# Tuning a nanobody against 3-dehydroquinate dehydratase

An exposed strand edge needs hydrogen-bond partners, while the hydrophobic side chains beside it need shelter from water. This site on 3-dehydroquinate dehydratase from Clostridium botulinum posed both problems at once, with charged residues along its rim. Every structure and binding outcome here was computed rather than measured.

Target sequence: MNNILVINGPNLNLLGKREPDIYGNITLENINQKIKLHFKNEDLKIDFFQSNEEGKIIDKIIESEKKYNAIVINPAAYSHYSIAILDAMRSINIPVVEVHLSNIYKREEYRKKSVTAEASLGVISGFGYYGYIMAIEFILNNLVRENNIVVH

Starting nanobody: QVQLQESGGGLVQPGGSLRLSCAASGFISSNSVMYWVRQAPEKGLEWVSTIFLKRNYKYYKDSVKGRFTVSRDNAKNTLYLQMNSLKPEDAAQYYCAKNKVVAGTVILDPGNIGYRGQGTQVTVSS

Numbering runs sequentially along each chain, without an antibody scheme. All edits were in the binder, and the starting nanobody was the first running best.

## Design 1

The edit was P to V at position 110, in CDR3, where proline had rested against target G126 and F127. It strengthened the predicted interaction and was carried forward.

Valine kept both contacts and added a backbone hydrogen bond with target S125. Proline has no amide hydrogen to donate, so supplying one probably extended the pairing along the target strand.

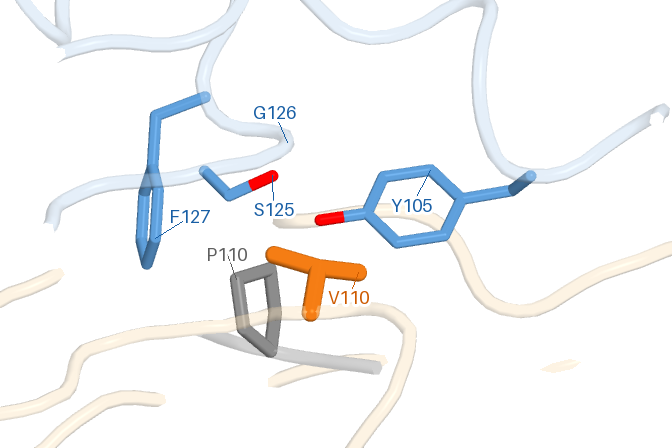
P to V at position 110, with the old side chain gray, the new one orange, and target Y105, S125, G126 and F127 blue. Dashes in these pictures mark polar contacts in a single prediction; some don't hold up in repeat predictions, and the text doesn't count them.

## Design 2

The edit was L to I at position 108. Leucine had paired its backbone with target V123 and S125 and touched I124 and F127. Compared with the running best, this probably produced looser predicted binding, and it was dropped.

Isoleucine made the same contacts, so they did not explain the result.

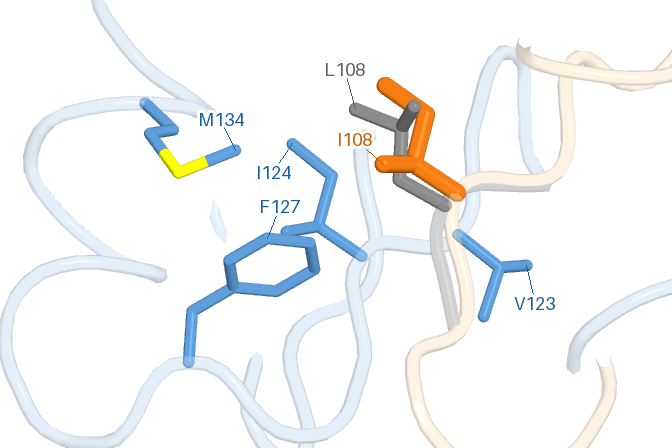
L to I at position 108, beside target V123, I124, F127 and M134.

## Design 3

The edit was D to S at position 109, where aspartate had leaned on target S125. Predicted affinity came out about flat, and the running best stood.

Serine only grazed target Y105, S125 and F127, suggesting that this position needed neither a charge nor close packing.

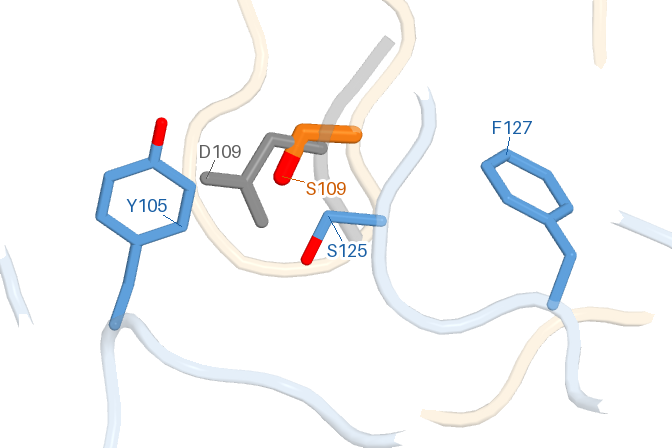
D to S at position 109, near target Y105, S125 and F127.

## Design 4

This design combined V to I at position 33, Y to P at position 57, L to I at position 108 and D to S at position 109. Binder V33 had lacked a steady contact, binder Y57 had touched target E137, and the other two had lain along the target strand. The variant was predicted to bind far more strongly than the running best, and all four edits were kept.

Binder I33 now reached target F138 and V151, and binder P57 touched target E137 and N141. Position 108 kept its contacts, while position 109 made only glancing ones. Binder N31 and L53 also engaged target H152 and V151, respectively. A better hold on the target's C-terminal tail may have helped, but no single edit could be credited.

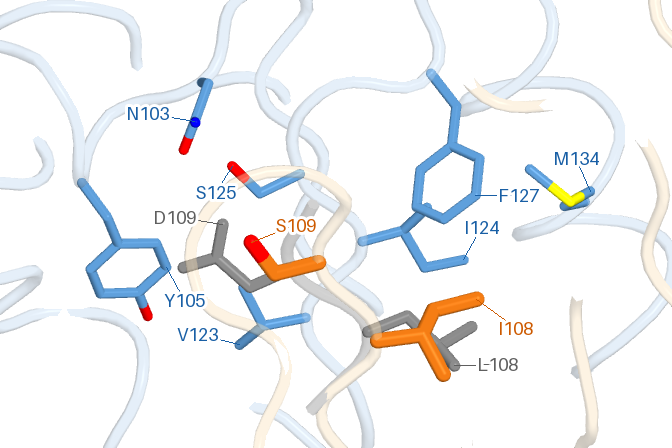
L to I at position 108 and D to S at position 109, with target Y105, V123, I124, S125 and F127.

## Design 5

The edit was I to L at position 108, where isoleucine had paired with the strand and touched target I124 and F127. It made the predicted interaction neither stronger nor weaker, so isoleucine stayed.

Leucine preserved those contacts. Isoleucine was therefore unlikely to have driven the gain in design 4.

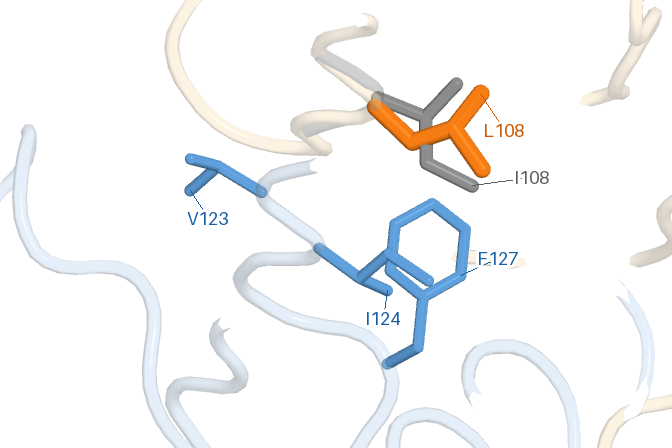
I to L at position 108, beside target V123, I124 and F127.

## Design 6

The edit was S to D at position 109, where serine had brushed target S125 and F127. It produced predicted binding equivalent to the running best, and serine stayed.

Aspartate settled against target S125. With both CDR3 reversions individually neutral, the gain in design 4 most likely came from position 33, position 57 or both.

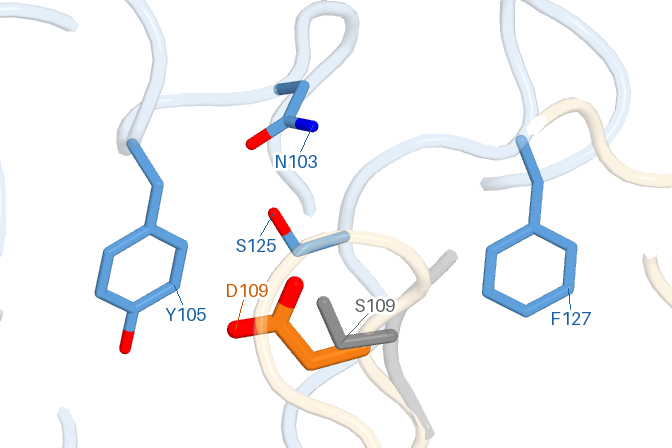
S to D at position 109, near target N103, Y105, S125 and F127.

## Design 7

The edits were T to V at position 50, Y to W at position 59, T to F at position 105 and I to Q at position 108. Binder T50 had touched target M134, and binder Y59 had covered target H38, I133, M134 and E137. Binder T105 had hydrogen-bonded to the backbone of target A117 and S120, while binder I108 had lain on target I124 and F127. Predicted affinity fell sharply, and the set was discarded.

No reliable pose emerged, so the new contacts were unknown. Added bulk, a lost hydroxyl and a polar group on a hydrophobic patch were all plausible causes.

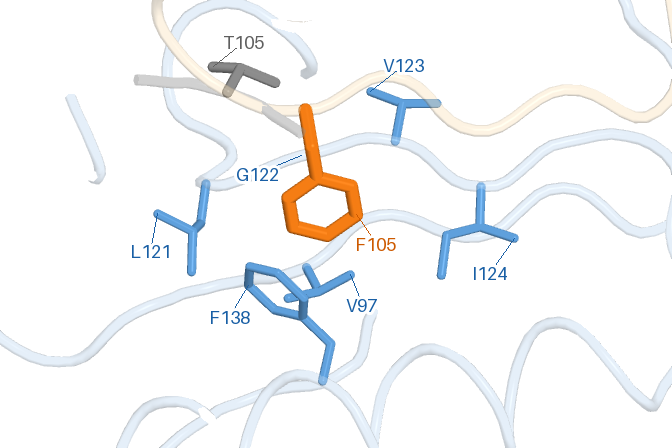
T to F at position 105, with the old binder overlaid on the new pose, near target L121, G122, V123 and F138.

## Design 8

This design combined S to W at position 32, L to T at position 53, R to Y at position 55 and V to Y at position 106. The serine had hydrogen-bonded to target H152, the leucine had touched target V151, the arginine had sat near the like charge of target R145, and the valine had met target F138 and V151. The variant was predicted to bind far less strongly than the running best and was dropped.

The binder could not be placed with confidence. Three edits altered residues touching the target's tail, which may have loosened that hold, but their effects could not be separated.

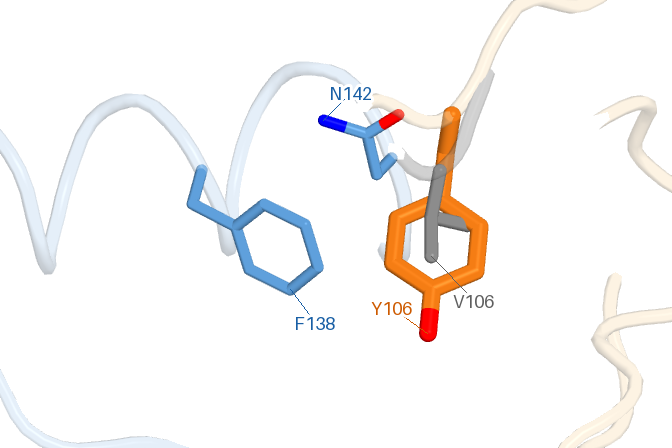
V to Y at position 106, with the old binder overlaid on the new pose, near target F138 and N142.

## Design 9

The edit was N to H at position 99, in CDR3, where asparagine had hydrogen-bonded to the backbone of target H152. It weakened the predicted interaction, so asparagine stayed.

Histidine instead touched target V150 and bonded to the backbone of V151, while binder N31 and S32 lost target H152. The larger ring seemed to shift the tail into a less favorable arrangement.

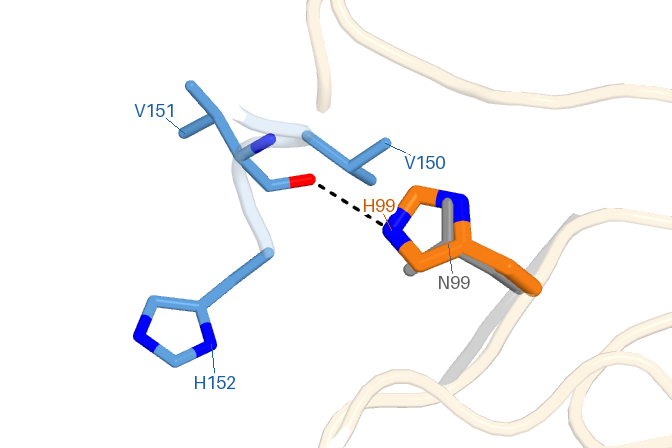
N to H at position 99, beside target V150, V151 and H152.

## Design 10

The edits were F to V at position 52, Y to Q at position 59, N to M at position 99 and V to F at position 106. The two CDR2 aromatics had covered the helix around target M134 and E137, the asparagine had held target H152, and the valine had touched target F138 and V151. Together the edits produced far looser predicted binding, and none was kept.

The modelled pose was too uncertain to read. Stripping two rings from the helix while disturbing the tail contacts probably removed support on both sides.

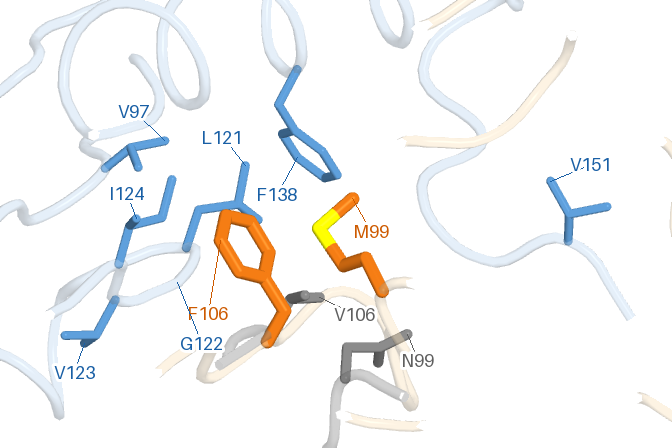
V to F at position 106 and N to M at position 99, with target L121, V123, F138 and V151.

## Design 11

The edit was A to G at position 103, a CDR3 residue with no steady target contact. Predicted affinity edged up slightly, making this the running best.

Glycine made no steady contact either. Its greater backbone freedom may have eased the loop's turn, but the contacts offered no explanation.

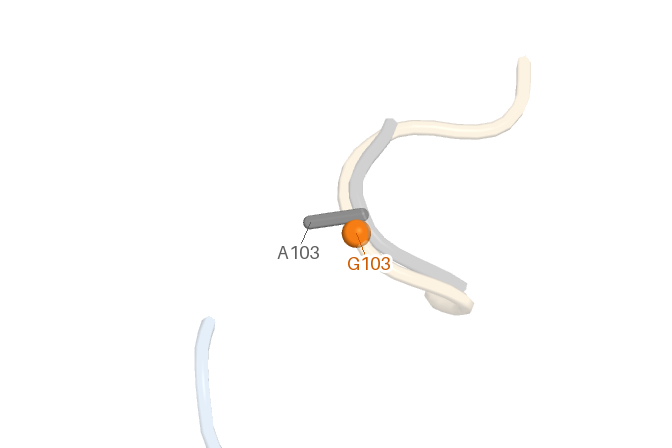
A to G at position 103, with no target residue close enough to draw.

## Design 12

The edit was again I to L at position 108, now with binder G103 present. Isoleucine had rested on target I124 and F127. The variant was predicted to bind about as strongly as the running best, which was retained.

Leucine reproduced the packing and strand pairing, suggesting that either isomer suited this patch in this background.

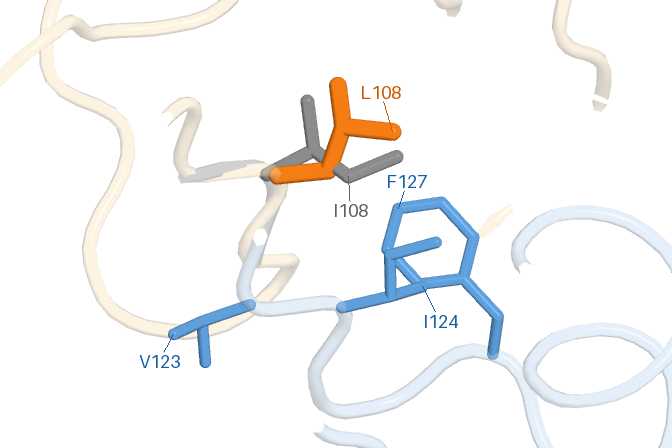
I to L at position 108, with target V123, I124 and F127.

## Design 13

The edit was S to L at position 109, where serine had skimmed target S125 and F127. It made the predicted interaction far weaker and was rejected.

Leucine pressed against target Y105 and S125, while in CDR2, binder T50 and F52 lost target M134 and binder P57 lost target E137. Since serine and aspartate had both been tolerated, the bulkier hydrophobic group may have levered the binder out of position on the helix.

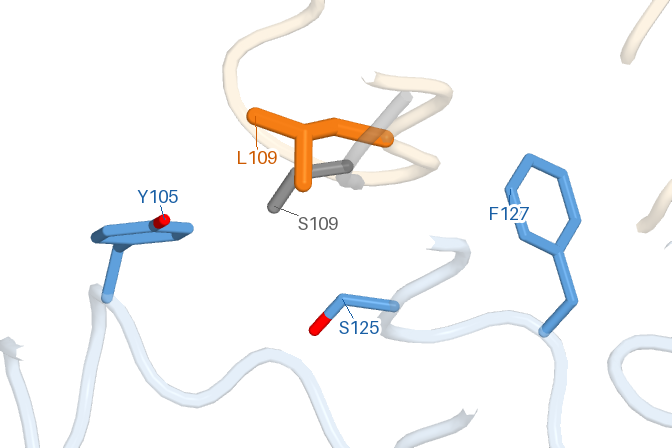
S to L at position 109, beside target Y105, S125 and F127.

## Design 14

The edit was N to S at position 99, replacing the amide that had bonded to the backbone of target H152. It produced far looser predicted binding than the running best and was dropped.

Serine still made that bond, although binder I108 lost target I124. The contacts did not readily explain so large a drop. Taken with histidine, the result suggested that asparagine's particular reach and geometry mattered.

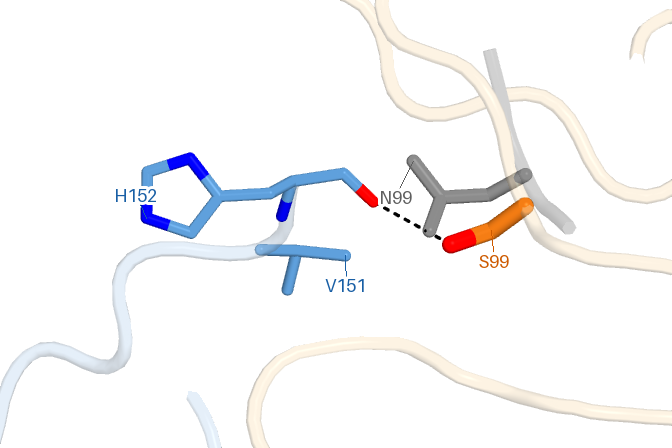
N to S at position 99, near target V151 and H152.

## Design 15

The edit was K to R at position 100, where lysine had made no lasting target contact. Predicted affinity was essentially level, and lysine stayed.

Arginine also found no steady partner, so exchanging one positive charge for another probably changed little.

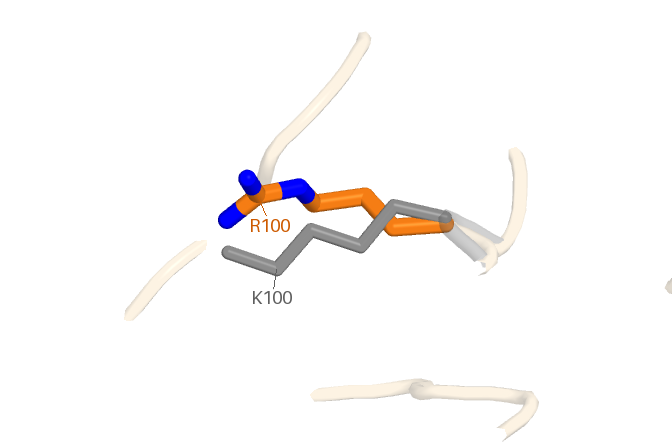
K to R at position 100, with no target residue near enough to show.

## Design 16

The edit was V to R at position 106. Valine had paired its backbone with target L121 and V123 and nestled against F138 and V151. The variant was predicted to bind far less strongly than the running best and was discarded.

Arginine kept the pairing and the contact with target F138 but engaged V150 in place of V151. Binder N31 and S32 lost their bonds to target H152. A long, charged side chain in this hydrophobic spot probably displaced the tail.

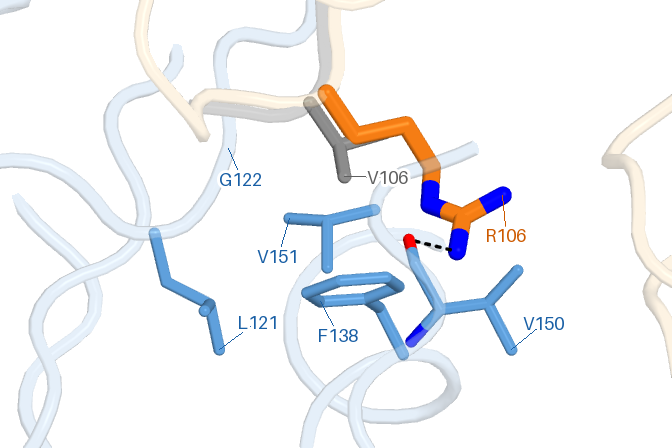
V to R at position 106, with target L121, G122, F138, V150 and V151.

## What this target wants from a binder

The overall best was design 11, predicted to bind far better than the start, with a confidently modelled interface. It carried V to I at position 33, Y to P at position 57, A to G at position 103, L to I at position 108, D to S at position 109 and P to V at position 110.

Final sequence: QVQLQESGGGLVQPGGSLRLSCAASGFISSNSIMYWVRQAPEKGLEWVSTIFLKRNPKYYKDSVKGRFTVSRDNAKNTLYLQMNSLKPEDAAQYYCAKNKVVGGTVIISVGNIGYRGQGTQVTVSS

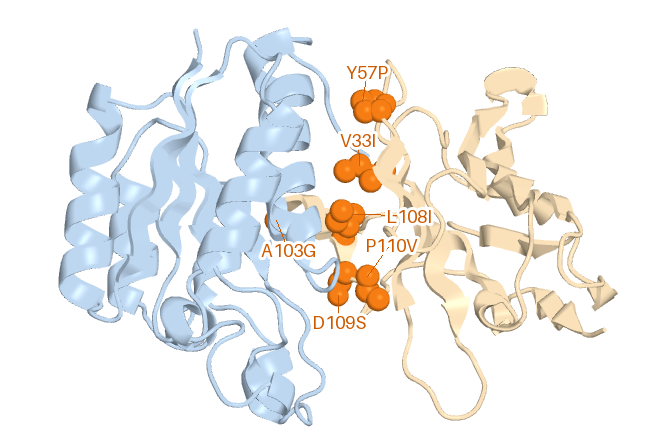
The whole final complex, with the target pale blue, the binder pale orange and the side chains that differ from the start as orange spheres.

The predictions favored a CDR3 paired with the target strand through the backbones of binder positions 106, 108 and 110. Modest aliphatic side chains suited it: valine at 106 and 110, and isoleucine or leucine at 108. Serine or aspartate fitted at 109, and glycine was slightly preferred at 103.

The favored models also covered the helix around target M134 with binder aromatics W47, F52 and Y59, though none was edited alone. They held target H152 through the polar binder residues N31, S32 and N99. Binder I33 and P57, introduced together, met target F138 and E137.

The predictions argued against proline at binder position 110, leucine's bulk at 109, a long charged residue at 106, and histidine or serine in place of asparagine at 99.